The target is a DUF2573 domain-containing protein from Paenibacillus, and the sequence used here may be just one domain of it.

Target sequence: MTDNLSASFDALLEKYADLLTGHTDTATVEKVKMWALYNHMHKTMPNLTRHWNNANPEGKAAVRALFEEIKQMNEAHRANEGDEQ

The design to be improved is a helical minibinder of 92 residues.

Starting binder sequence: SERERRHLELALENLEVVFKIVDGDDTPENFRRMNELHDQIHELAQGNPDLFTVSFMISMVHTLYAVTGNPDATRELAEAAVRIVRRLLAEV

The predicted pose of the binder on its target:
């Protein structure tokens, strides 16, 4: 069960990265996974992420940089799709 | 287990609402229902690490729509999620 689910989830993450950024290389998939995990934690456990941010300014800055990078990749991806209108 | 089955059934129900939203039925009621089901999915997964991956998967679908506003991309991800959930249900 766990190994089968893990493989299926890894495949879903590649599809997610492709849909979001247009890229499926290992480094991009890992960034997208961290981005998605942080979003999930903040939605379900907001006191945890707020406390972590307040206690870890370098970590907060790293997360902010990650979010900006994902945003830029998504905007570039959408621009490529829009060019084919 | 019965908890695992119920969790997976809630996930399918959530994804059915996602399909309604991305197919154009994006009413406040459907968004409310989507969020209610997600809260139930999260509540059932609390303290049960085996249920985390499916809960996270549902969050990914919701976040993709929230970030991109792209119904076709969201539908594609949701369809992949349905296939995973249905496979898991067959094993319960």
């Amino acid at each position: 069960m766990t190994d089968n689910l893990s493989a299926s989830f890894d495949a879903l993450l590649e599809k997610y990265a492709d849909l979001l950024t247009g890229h499926t290389d290992t480094a991009t998939v890992e960034k997208v996974k961290m981005w998605a995990l942080y979003n999930h934690m903040h939605k379900t456990m907001p006191n945890l992420t707020r406390h972590w941010n307040n206690a870890n300014p370098e970590g907060k800055a790293a997360v902010r940089a990650l979010f900006e990078e994902i945003k830029q990749m998504n905007e570039a991806h959408r621009a490529n799709e829009g060019d084919e209108q | 287990s019965e908890r695992e089955r119920r969790h997976l059934e809630l996930a399918l129900e959530n994804l059915e609402v996602v399909f309604k939203i991305v197919d154009g039925d994006d009413t406040p009621e459907n968004f409310r229902r989507m969020n209610e089901l997600h809260d139930q999915i999260h509540e059932l997964a609390q303290g049960n690490p085996d249920l985390f991956t499916v809960s996270f998967m549902i969050s990914m679908v919701h976040t993709l729509y929230a970030v991109t506003g792209n119904p076709d991309a969201t539908r594609e991800l949701a369809e992949a999620a349905v296939r995973i959930v249905r496979r898991l249900l067959a094993e319960v």

The site on the target is mostly helical. One stretch offers L5, F9, L12, K15, Y16 and L19, and another offers W35, A36, L37, H40, K43 and T44. All structures and outcomes here are computed predictions, with no laboratory measurement behind them. Each round makes one replacement in the binder and compares the variant with the running best, which at first is the starting design.

## Round 1

Q: Is the N70→Y variant predicted to bind the target less or more avidly than the running best?

A: Less avidly, so N70 stays. This binder position lies in a loop, where neither asparagine nor tyrosine makes a lasting contact with the target. Elsewhere, binder H42 gains a hydrogen bond to the backbone of target T44, and binder M57 reaches target F9. These contacts do not explain the decline.

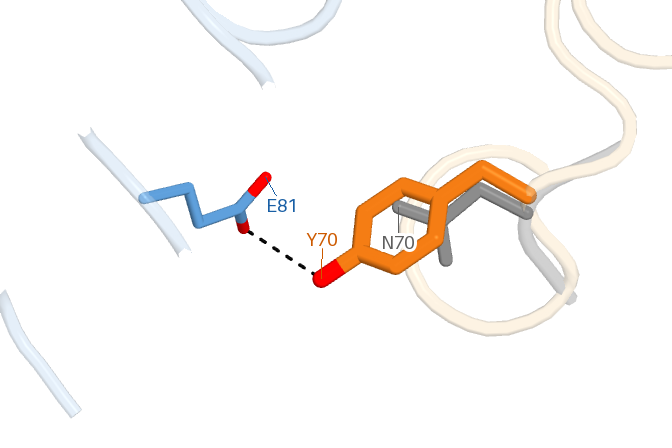
N70→Y near target E81, with the old side chain in gray, the new one in orange and target residues in blue. In every panel, a dashed line is a polar contact in that particular model; the description keeps to bonds found in a majority of the models.

## Round 2

Q: How would A73→R, in helix 4, change the predicted interaction with the target?

A: It likely wouldn't change it. Alanine rests against target L19. Arginine keeps that contact, hydrogen-bonds to the L19 backbone, touches target H77 and forms a salt bridge with target E81. The cost of ordering a long, well-hydrated side chain may cancel these gains. A73 is kept.

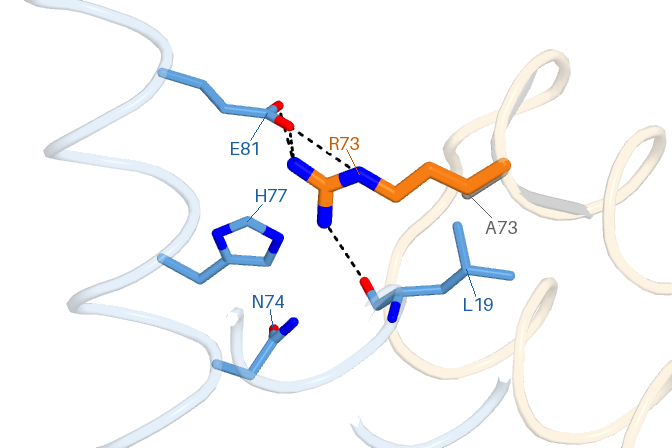
A73→R with target L19, N74, H77 and E81.

## Round 3

Q: True or false: the L88→M variant is predicted to bind less tightly than the running best.

A: False; predicted binding is roughly equal. Leucine and methionine both lie against target L5 from helix 4, which suggests that either nonpolar side chain can cover this spot. The binder keeps L88.

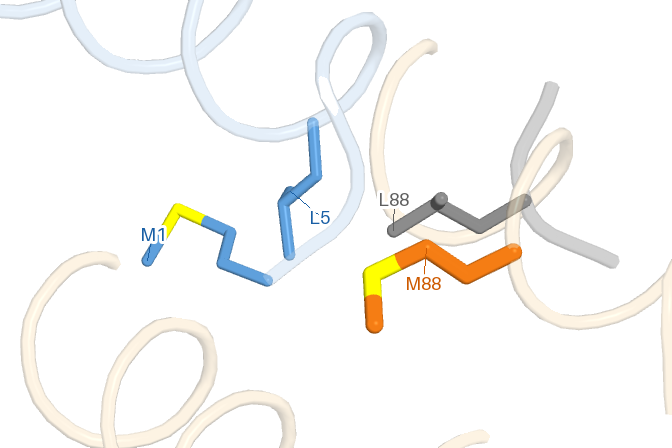
L88→M beside target M1 and L5.

## Round 4

Q: Is the S55→A variant expected to hold onto the target as well as before?

A: Yes, and even better, so it becomes the running best. Serine and alanine alike only graze target H40 from helix 3. Elsewhere, binder D50, M57 and L77 pick up target L5, F9 and K15 respectively, while binder M60 loses target L12. Alanine favors a helix more than serine does, so the benefit may be indirect, through a steadier helix 3.

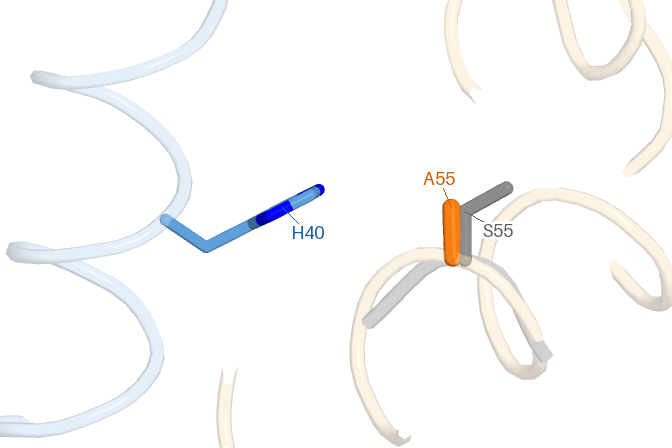
S55→A next to target H40.

## Round 5

Q: Does the model have the F56→D variant binding less or more avidly than the running best?

A: Far less avidly, and it is discarded. From the middle of helix 3, phenylalanine nestles among target F9, A36, L37 and H40. With aspartate, the binder cannot be placed reliably on the target. A small charged group probably leaves this largely nonpolar hollow unfilled and is costly to bury.

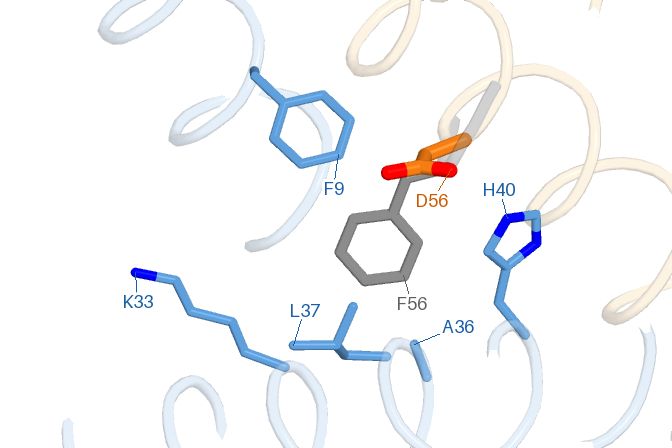
F56→D with target F9, K33, A36, L37 and H40.

## Round 6

Q: What would L64→I do to the modelled interaction?

A: It would weaken it, so L64 remains. This helix 3 leucine touches target Y16, L19 and L20, whereas isoleucine reaches only the first two. The side chains are equal in size, but isoleucine branches closer to the backbone, and that shape seems to suit the patch less well.

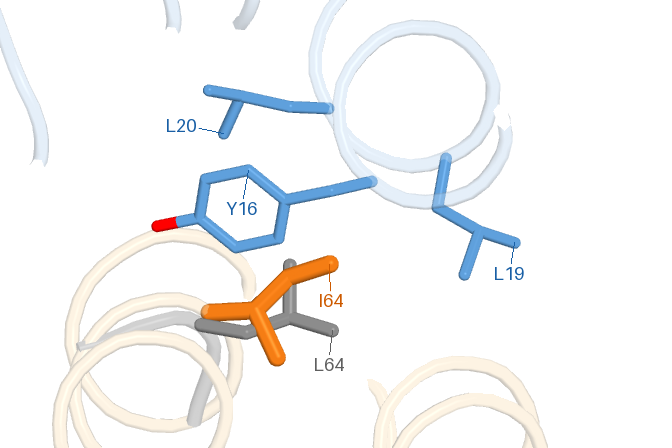
L64→I against target Y16, L19 and L20.

## Round 7

Q: True or false: E91→L loosens predicted binding relative to the running best.

A: False; the two are predicted to bind about equally. At the end of helix 4, neither glutamate nor leucine engages the target consistently, so the added nonpolar surface apparently has nothing to cover. E91 stays.

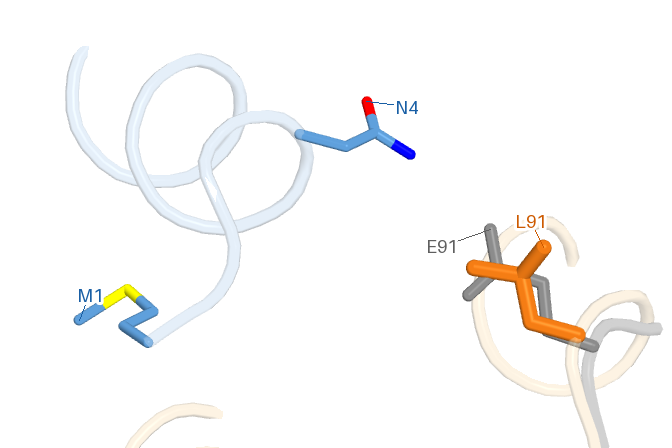
E91→L near target M1 and N4.

## Round 8

Q: In the prediction, does the L64→D variant still hold onto the target as well as before?

A: No, it holds on far less well and is rejected. Leucine's contacts with target Y16, L19 and L20 give way to a complex too uncertain to describe. Isoleucine at least preserves the nonpolar character of this position. Aspartate is shorter and charged, which likely accounts for its much larger penalty.

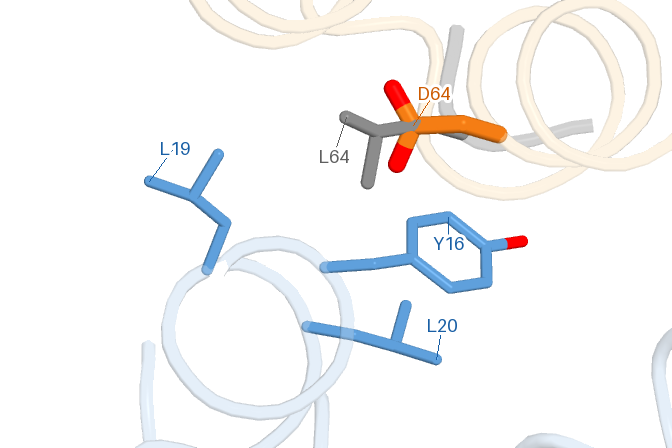
L64→D with target Y16, L19 and L20.

## Round 9

Q: Should we expect the F52→M variant to bind less or more avidly than the running best?

A: Less avidly. Early in helix 3, phenylalanine leans on target L37 and H40, while methionine settles against nothing on the target. Binder M60 and T63 gain contacts with target L12 and N39 respectively, but these do not compensate. A flexible chain seems a poor stand-in for the flat ring, and F52 is retained.

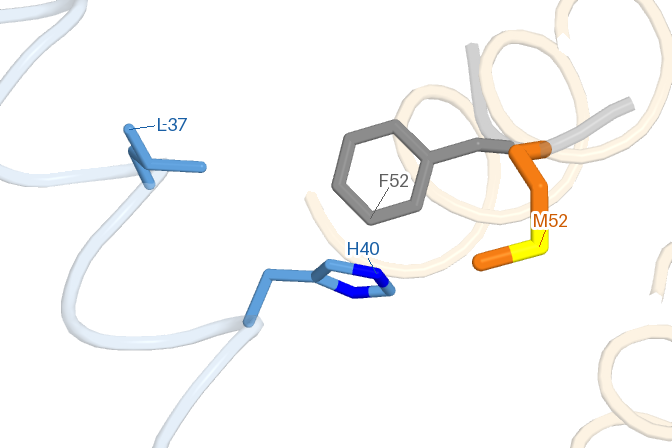
F52→M beside target L37 and H40.

## Round 10

Q: How would F52→N alter the computed interaction?

A: It would weaken it, leaving the running best unchanged. Like methionine, asparagine gives up the contacts with target L37 and H40, and binder T63 again picks up target N39. The short polar side chain probably lacks the reach and surface of phenylalanine.

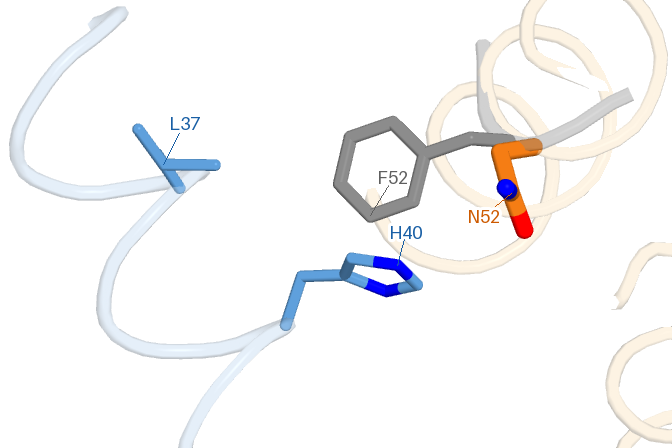
F52→N beside target L37 and H40.

## Round 11

Q: True or false: the M57→L variant is modelled as binding less tightly than the running best.

A: True, and by a large margin. Methionine extends from helix 3 to target F9 and L12, but the leucine variant yields no trustworthy arrangement of the complex. Both residues are nonpolar, so the likely issue is shape: a slim, unbranched chain may fit where a forked one cannot. M57 stays.

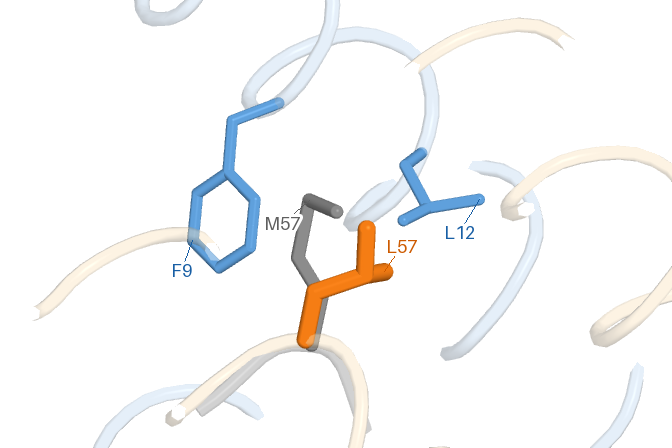
M57→L with target F9 and L12.

## Round 12

Q: Is the E76→D variant predicted to keep as good a hold on the target?

A: Yes, about as good. Glutamate in helix 4 forms a salt bridge with target K15, and so does the shorter aspartate. The flexible lysine can presumably meet a negative charge at either distance. With no clear gain, E76 is kept.

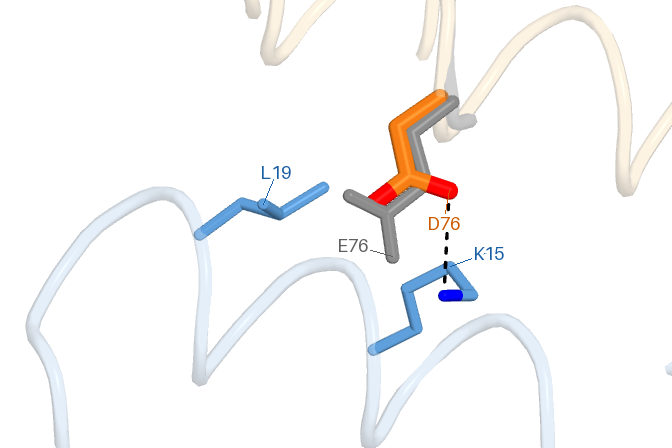
E76→D with target K15 and L19.

## Round 13

Q: Is predicted binding less or more avid for the H38→F variant than for the running best?

A: More avid, and this variant takes over as the running best, carrying A55 with it. Histidine in helix 2 touches only target K43, while phenylalanine spreads across target H40, K43 and T44. The larger, less polar ring plausibly makes a better cover for the histidine ring, the lysine's hydrocarbon stem and the threonine's methyl group.

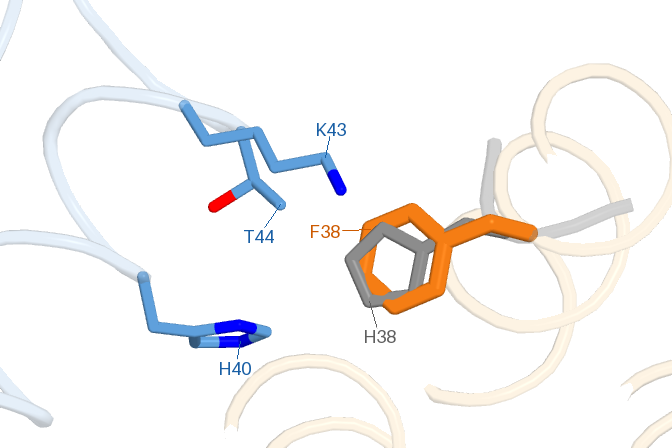
H38→F with target H40, K43 and T44.

## Round 14

Q: What effect would D50→V have on the predicted interaction?

A: Probably little or none. At the start of helix 3, aspartate touches target M1 and L5, and valine touches only L5. Neither the charge nor the contact with M1 appears essential at this edge of the site. D50 remains.

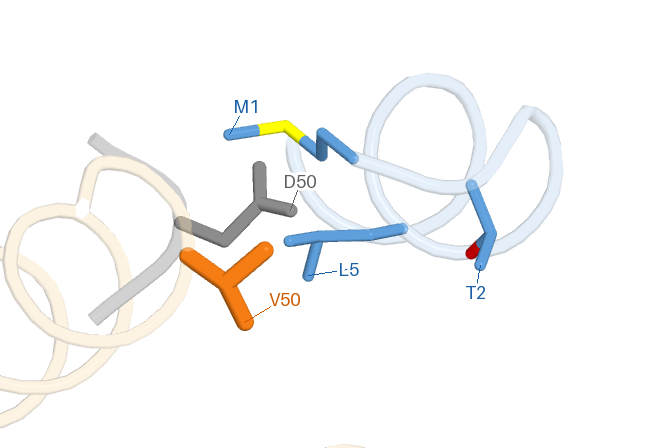
D50→V near target M1, T2 and L5.

## Round 15

Q: True or false: the A80→P variant is expected to bind less tightly than the running best.

A: False; expected binding is much the same. Alanine in helix 4 touches target K15. Proline keeps that contact and adds target L12, while binder L77 loses its own contact with K15. Proline usually strains a helix, so the added contact may be offsetting a cost. A80 is retained.

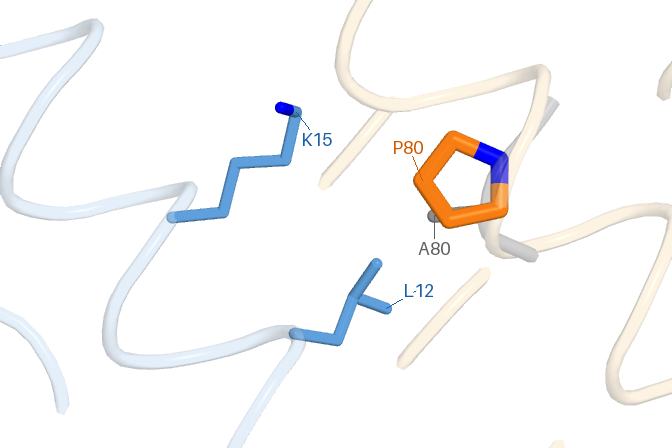
A80→P with target L12 and K15.

## Round 16

Q: Does the F56→Q variant hold onto the target as well as before in the model?

A: No, it holds on less well, so F56 stays. Glutamine still reaches target F9, L37 and H40 but loses A36, which binder M60 now touches along with target L12. Being neutral and longer than aspartate may explain its milder penalty. Still, neither polar residue appears to fill the hollow as the aromatic ring does.

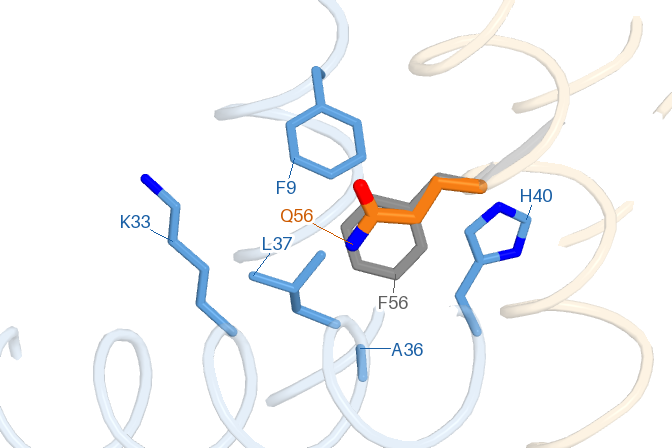
F56→Q with target F9, K33, A36, L37 and H40.

## Round 17

Q: Would the F52→Y variant bind less or more avidly than the running best, going by the prediction?

A: Less avidly, and it is set aside. In the current running best, F52 rests on target H40 alone, and tyrosine does the same, so the contacts do not explain the loss. The added hydroxyl may be awkward to accommodate. With methionine and asparagine also falling short, the position seems to prefer an unsubstituted nonpolar ring.

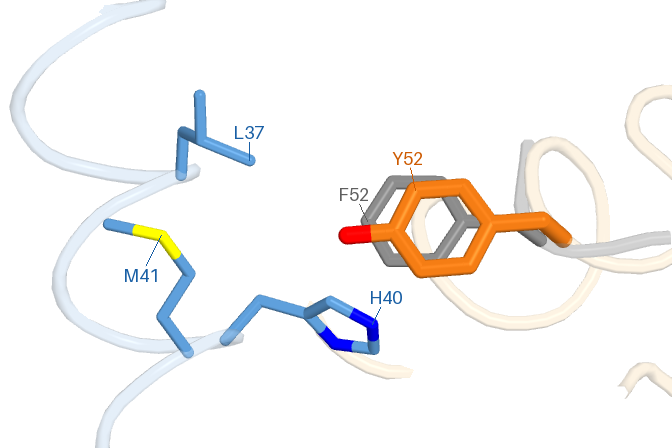
F52→Y with target L37, H40 and M41.

## Round 18

Q: How would L77→I change the modelled interaction with the target?

A: It would strengthen it, and the replacement is kept. Leucine in helix 4 touches target L12, K15, Y16 and L19, and isoleucine retains all but L12. Nearby, binder L64 gains a backbone hydrogen bond with target Y16, and binder E76 lies closer against target K15. Binder M57, M60 and L64 lose target F9, L13 and L19 respectively. The helices may settle into a better fit, though the contacts alone do not show why.

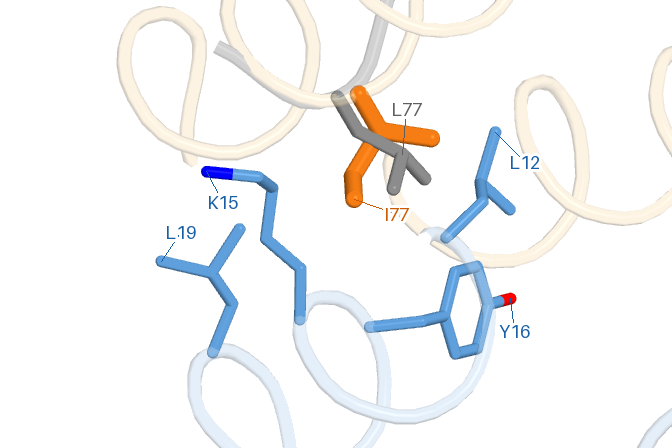
L77→I with target L12, K15, Y16 and L19.

## What the target wants

The best design overall carries H38→F + S55→A + L77→I. It is predicted to bind far better than the starting design, and its interface is modelled with confidence.

Final binder sequence: SERERRHLELALENLEVVFKIVDGDDTPENFRRMNELFDQIHELAQGNPDLFTVAFMISMVHTLYAVTGNPDATREIAEAAVRIVRRLLAEV

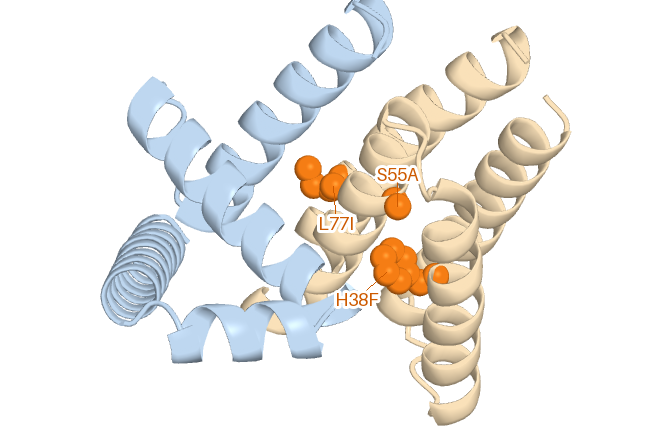
The final complex, with the target in pale blue, the binder in pale orange and side chains that differ from the start as orange spheres.

The predictions favor a closely fitted nonpolar face on binder helix 3. It needs phenylalanine at 56 among target F9, A36, L37 and H40, phenylalanine at 52 against target H40, methionine at 57 by target L12, and leucine at 64 against target Y16 and L20. Alanine is preferred to serine at 55. On the flanks, the predictions favor phenylalanine at binder position 38 over target K43 and T44, and isoleucine at 77 against target K15, Y16 and L19. Binder M60 and the hydrogen bond from binder S59 to target H40 also contribute contacts, but neither position is tested.

Binder positions 50, 73, 76, 80, 88 and 91 each tolerate the one replacement tried without a clear predicted gain, and either acidic residue at 76 can pair with target K15. The changes to avoid, according to the predictions, are above all aspartate at 56 or 64 and leucine at 57. Smaller penalties come with glutamine at 56, isoleucine at 64, tyrosine at 70, and methionine, asparagine or tyrosine at 52. Within the nonpolar face, even a chemically similar replacement can matter, so side chains should be chosen for shape as well as hydrophobicity.